Scientist: The target is a bacterial GST N-terminal domain-containing protein.

Target sequence: MLDLYILETCPYSIKVMNYFDEHNISYNKKDITKTENLEKLIKLGGERQVPFLHDTDDDTSMYESDDIIEYVKNKK

Starting minibinder: SLMLKRRLKRVLRRFFELYKKGAPPHVILKGMYLKFKELAKKYPDFENFQMKYNFVGEGYEKAKKGLTDEEIKEFIEDFLRSR

Predicted structure:
Amino acid sequence: MLDLYILETCPYSIKVMNYFDEHNISYNKKDITKTENLEKLIKLGGERQVPFLHDTDDDTSMYESDDIIEYVKNKK
Amino acid sequence: SLMLKRRLKRVLRRFFELYKKGAPPHVILKGMYLKFKELAKKYPDFENFQMKYNFVGEGYEKAKKGLTDEEIKEFIEDFLRSR
């Protein structure tokens, strides 16, 4: 399962969400304006930085919108 | 373009240094806006400059309508860290 940590006002987060929607990629949207999501983001990644991906299937995680898109492309 | 990616990192680092040194948040926000407006105009095909310009422009317009210093600081951090 893909957990994507985002801010709705961040164009890099929007770019990843648009890519996922356009390619019918299922994911959980984790808006970091909610305290629980922010806390988990910091625990997983170490910084308040979005977008951030956590693939719960294998615990892969990463920052960088371009790297997130490339990861999902290669996961096929 | 590797040269433009390096320039982006250098510009962001310089603003982060000013932020860490305690420059006024409104001054930093205006500086970021003007710089990325310049960069986006000069390099229209480099997506990251366009995205940064769009992002800072939204924050700058909101700040003109009334944000607290703490809200502006939070925006500055989100702007400088997002990519």

Colleague: All structures and binding effects here are computed predictions, not experimental results.

Scientist: What happens with Phe55Trp and Arg81Tyr in the binder?

Colleague: Predicted binding is improved, and this candidate becomes the incumbent. On helix 3, Phe55 rests against target Cys10 and Pro11, and the larger tryptophan also reaches Tyr12. In the terminal loop, position 81 trades a salt bridge to target Glu47 and contact with Gln49 for packing against Arg48 and a backbone hydrogen bond with Val50. Either replacement could account for the gain.

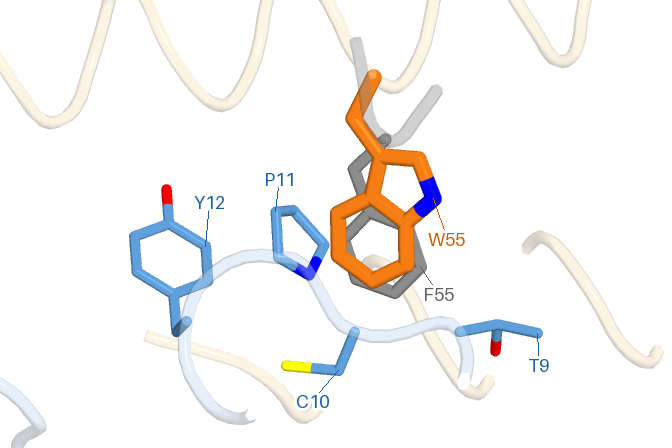
Phe55Trp beside target Cys10, Pro11 and Tyr12, with the old side chain gray, the new one orange and target residues blue. These views use one predicted model apiece and draw its polar contacts as dashes; some don't hold up in repeat predictions, and the text doesn't count them.

Scientist: What about Met51Arg, on helix 3?

Colleague: It ranks far worse than the incumbent. Met51 lies against target Pro11 and Tyr12, whereas the variant has no reliable placement on the target. Those rings probably suit a nonpolar neighbour better than a charge that must shed water to fit.

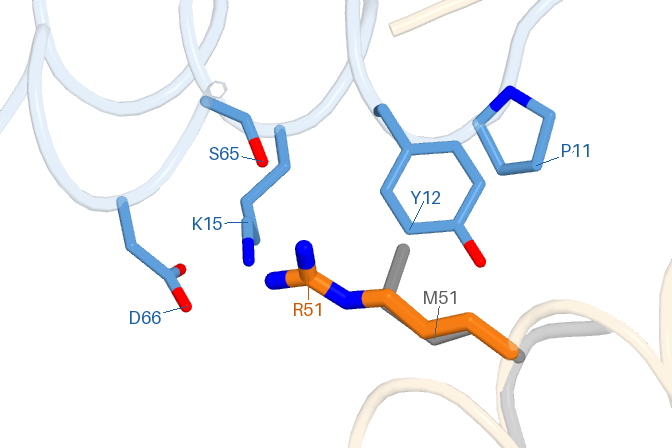
Met51Arg laid onto the incumbent's pose, near target Pro11, Tyr12 and Lys15.

Scientist: And Lys9Arg with Glu77Phe?

Colleague: Predicted binding is essentially unchanged, so neither is kept. Position 9, on helix 1, only grazes target Glu64 with either side chain. On helix 4, Glu77's salt bridge to target Arg48 gives way to phenylalanine packing, perhaps an even trade. Backbone hydrogen bonds from binder Asn48 to target Tyr12 and from binder Arg83 to target Val50 also disappear.

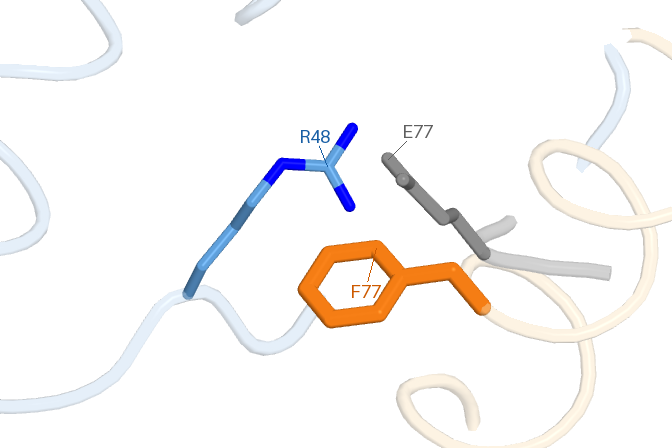
Glu77Phe beside target Arg48.

Scientist: How do Asn48Ser and Lys52Arg fare?

Colleague: The modelled interaction gets weaker. Both original helix 3 residues touch target Tyr12, and Asn48 hydrogen bonds to it. Serine may be too short or arginine too bulky, but the candidate's pose is uncertain and the effects cannot be separated.

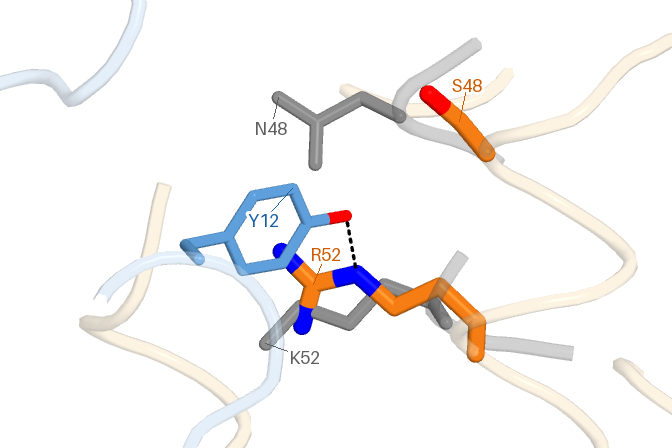
Asn48Ser and Lys52Arg around target Tyr12.

Scientist: What does Asn48Met do alone?

Colleague: It is predicted to be harmless, with no clear gain, so Asn48 stays. Methionine loses the side-chain hydrogen bond to target Tyr12 but preserves the packing and the backbone hydrogen bond. Elsewhere, binder Lys5 gains a salt bridge to target Asp66, and binder Glu47 no longer sits near that like charge. A polar side chain therefore seems dispensable here, though these shifts may compensate.

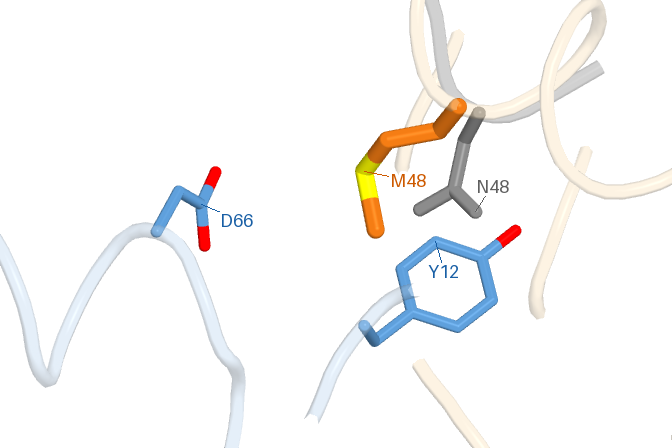
Asn48Met with target Tyr12 and Asp66.

Scientist: Suppose the replacements are Glu47Phe and Asp78Glu.

Colleague: That pair is predicted to diminish binding. In the incumbent, Glu47 forms a salt bridge with target Lys15, while Asp78 pairs with target Arg48 and touches Leu7. No dependable pose emerges for the candidate. Phenylalanine removes one charge and glutamate extends the other farther out, so either could disturb a pairing.

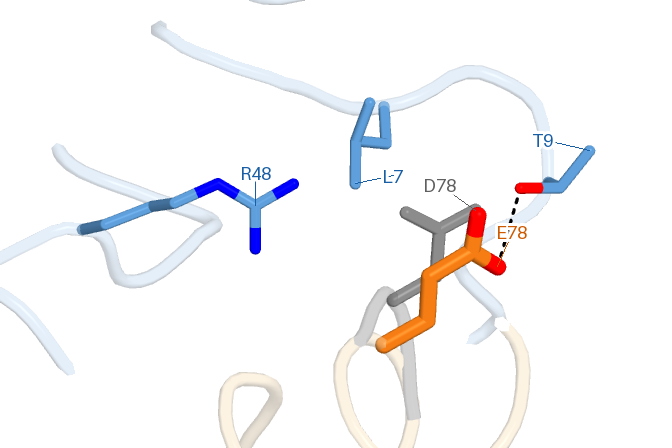
Asp78Glu near target Leu7, Thr9 and Arg48.

Scientist: What comes of Met51Ser with Ser82Val?

Colleague: Predicted binding is greatly reduced, and the binder's position becomes unclear. Serine probably cannot cover target Pro11 and Tyr12 as methionine does. In the loop, valine adds a branch where the small Ser82 meets that same tyrosine, which might also contribute.

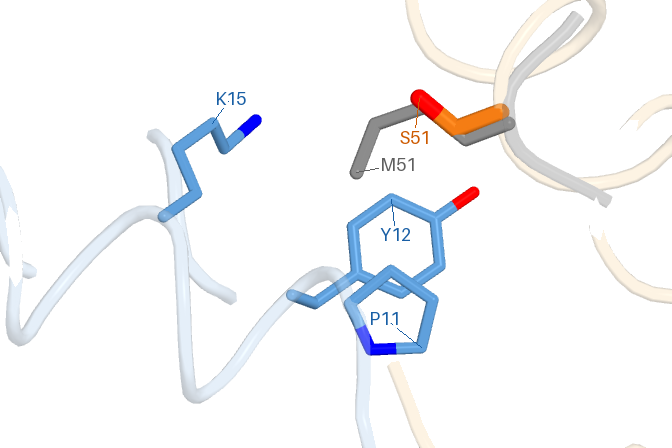
Met51Ser beside target Pro11, Tyr12 and Lys15.

Scientist: How about Asn48Val?

Colleague: This one ranks far worse. Asparagine packs and hydrogen bonds against target Tyr12, but valine yields no trustworthy pose. Since methionine is tolerated, lost polarity alone is an unlikely cause. Valine branches right beside the backbone, which may fit this spot poorly and is less favorable in a helix than methionine's straight chain.

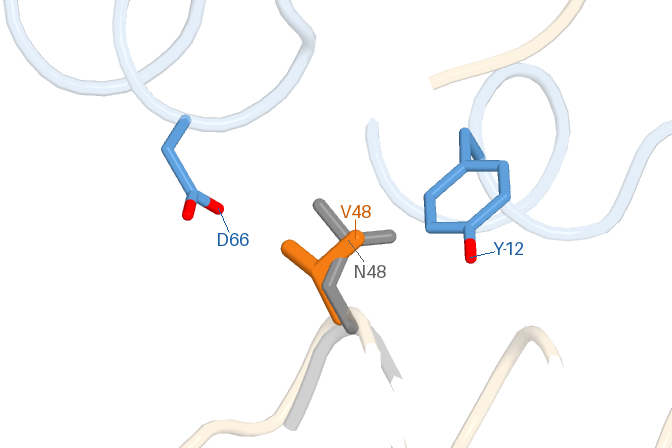
Asn48Val with target Tyr12 and Asp66.

Scientist: And Asn48Leu together with Trp55Tyr?

Colleague: The modelled interaction gets much weaker, with no settled arrangement to inspect. Leucine cannot reproduce asparagine's side-chain hydrogen bond to target Tyr12 and, unlike methionine, is branched. Tyrosine offers less surface than tryptophan for covering target Cys10, Pro11 and Tyr12. Either change of shape could be responsible.

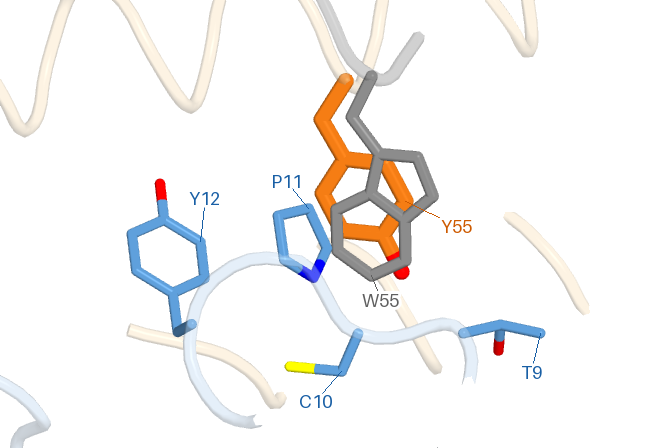
Trp55Tyr beside target Cys10, Pro11 and Tyr12.

Scientist: What do Glu77Arg and Arg83Gly do?

Colleague: They are predicted to boost binding, and both enter the incumbent. Arg77 lies against target Arg48 despite their like charges, replacing a salt bridge. Gly83 gives up arginine's contacts with target Gln49 and Glu64, including another salt bridge, yet retains the backbone hydrogen bonds to Val50 and Ser65. Binder Asn48 also loses its backbone bond to target Tyr12. These contacts don't readily explain the gain. Glycine may let the tail settle more easily, but neither replacement is isolated.

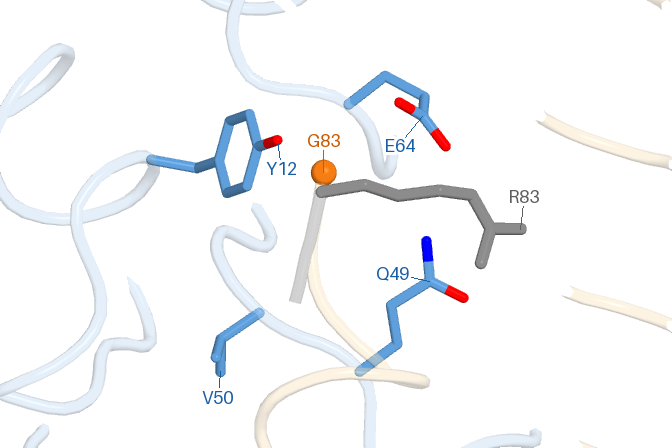
Arg83Gly near target Gln49, Val50 and Glu64.

Scientist: From there, what about Gly83Lys?

Colleague: It ranks worse. Lysine touches target Glu64 and remains hydrogen bonded to Ser65, but loses the backbone bond to Val50. That suggests backbone placement matters more here than added side-chain contact, even with an opposite charge nearby.

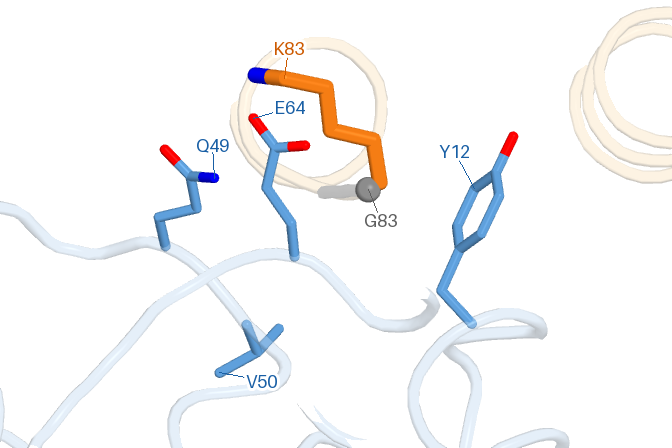
Gly83Lys near target Gln49, Val50 and Glu64.

Scientist: How does a candidate with Trp55Phe and Tyr81Trp compare?

Colleague: Its predicted binding is sharply reduced. Phe55 touches only target Pro11, losing Cys10 and Tyr12, and binder Asn48 stops packing against that tyrosine. Trp81 keeps the contact with target Arg48 and the backbone bond to Val50, but loses Gln49, which Tyr81 touches in the incumbent. Thinner coverage around target Tyr12 is a plausible cause, although position 81 may share the blame.

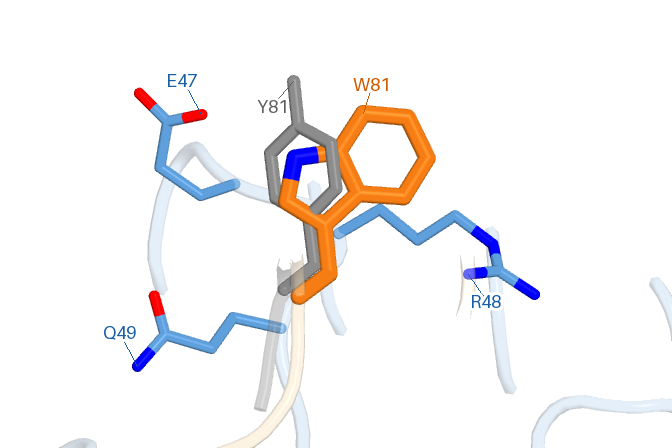
Tyr81Trp beside target Glu47, Arg48 and Gln49.

Scientist: What is the effect of Ser82Gln?

Colleague: It is predicted to be very harmful. Ser82 sits against target Tyr12, between loop residues whose backbones bond to the target. The variant cannot be placed reliably, but a longer side chain might crowd this space and displace the tail.

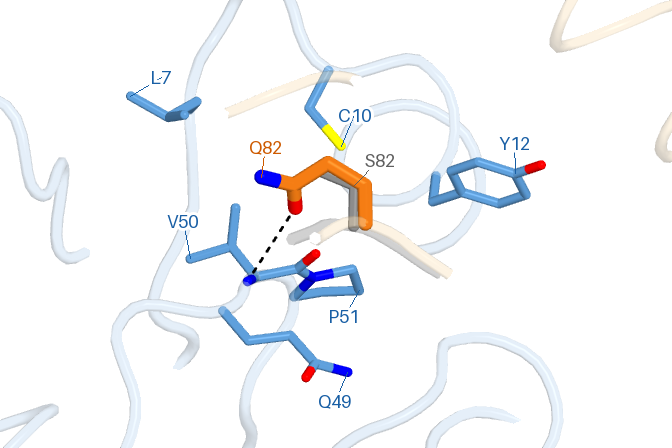
Ser82Gln among target Tyr12, Gln49, Val50 and Pro51.

Scientist: And Gly83Pro?

Colleague: That candidate ranks far worse. Glycine's backbone bonds with target Val50 and Ser65, whereas proline gives no convincing pose. Proline lacks a backbone amide hydrogen and restricts the chain's angles, either of which could disrupt that pairing.

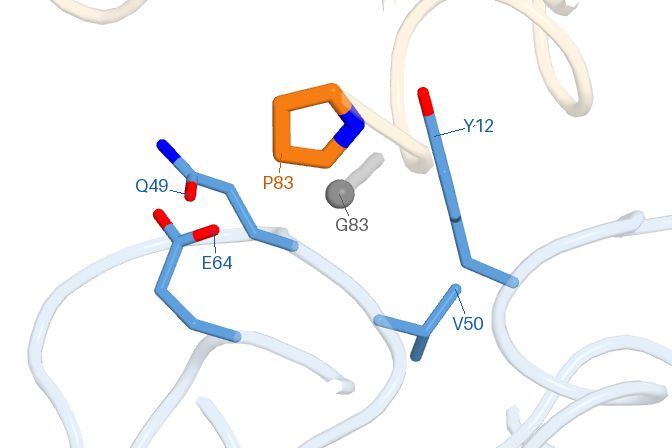
Gly83Pro near target Gln49, Val50 and Glu64.

Scientist: Where do Lys52Tyr and Arg77Asp lead?

Colleague: To a much weaker modelled interaction. The incumbent lays Lys52 against target Tyr12 and Arg77 against target Arg48, while the new contacts are uncertain. A rigid ring may fit poorly at 52, or aspartate may be too short at 77. Offering the target's arginine an opposite charge is not enough to rescue this pair.

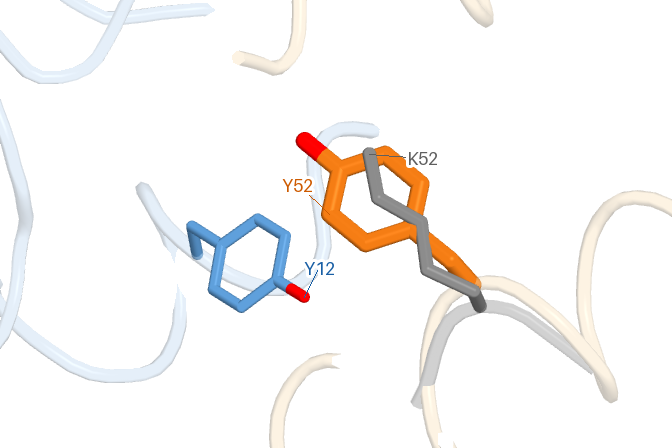
Lys52Tyr beside target Tyr12.

Scientist: What about Arg77Leu with Gly83Asn?

Colleague: Predicted binding is reduced. Leucine only brushes target Arg48, where arginine packs against it. Asn83 preserves the backbone hydrogen bonds to target Val50 and Ser65. Lost packing at 77 is the visible difference, but giving up glycine's flexibility could also carry a cost.

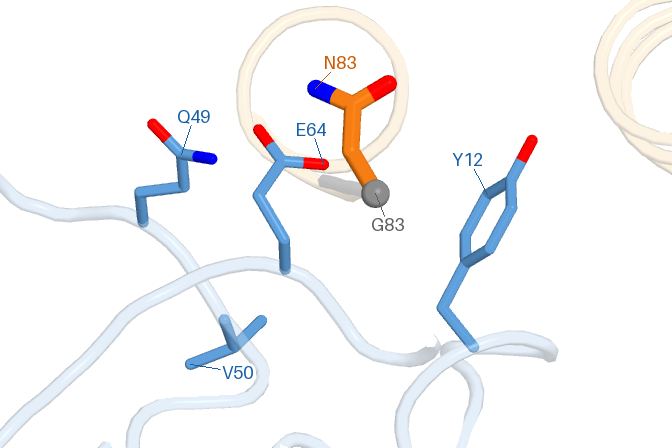
Gly83Asn near target Gln49, Val50 and Glu64.

Scientist: How does Phe16Lys, on helix 1, fare?

Colleague: It ranks far better and becomes the incumbent. Neither side chain makes a lasting contact with the target, so the contacts don't explain this. Exchanging a hydrophobic ring for a charged, helix-friendly residue might favor the binder's own fold, but that is conjecture.

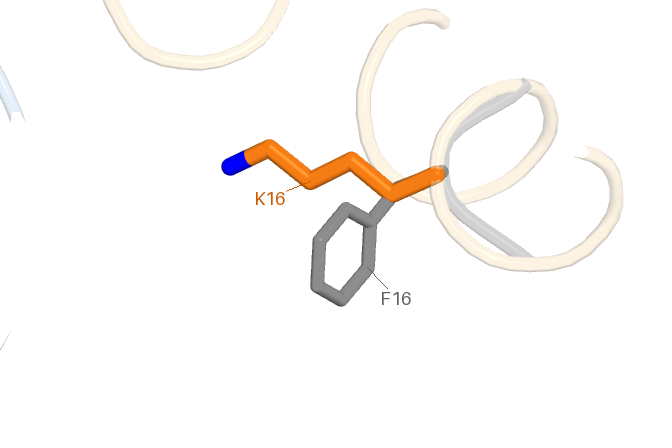
Phe16Lys, with no target residue close enough to be drawn.

Scientist: Which design is best overall?

Colleague: The one carrying Phe16Lys, Phe55Trp, Glu77Arg, Arg81Tyr and Arg83Gly. It ranks far better than the start, and its interface is predicted with confidence.

Its sequence: SLMLKRRLKRVLRRFKELYKKGAPPHVILKGMYLKFKELAKKYPDFENFQMKYNWVGEGYEKAKKGLTDEEIKEFIRDFLYSG

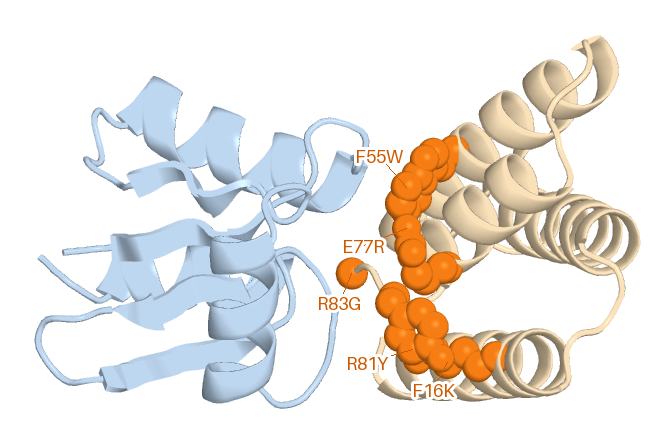
The whole final complex, with the target pale blue, the binder pale orange and side chains that differ from the start as orange spheres.

Scientist: So what does this target want from a binder?

Colleague: The predictions favor covering target Cys10, Pro11 and Tyr12 from helix 3, with a broad aromatic tryptophan at 55, nonpolar methionine at 51 and flexible lysine at 52. Position 48 accepts asparagine or methionine. Around that patch, binder Glu47 and Asp78 pair with target Lys15 and Arg48 respectively, and the long binder Arg77 also packs against that arginine. The preferences at 47, 52, 55, 77, 78 and 81 rest on paired replacements, so they are less certain.

In the tail, the predictions favor tyrosine at 81, a small serine at 82 and glycine at 83, with the backbone hydrogen bonded to target Val50 and Ser65. Away from the interface, they strongly prefer lysine to phenylalanine at 16. The clearest things to avoid are arginine at 51, valine at 48, glutamine at 82, and proline or lysine at 83. Overall, close packing and backbone pairing appear to be better guides to predicted binding than matching every charge.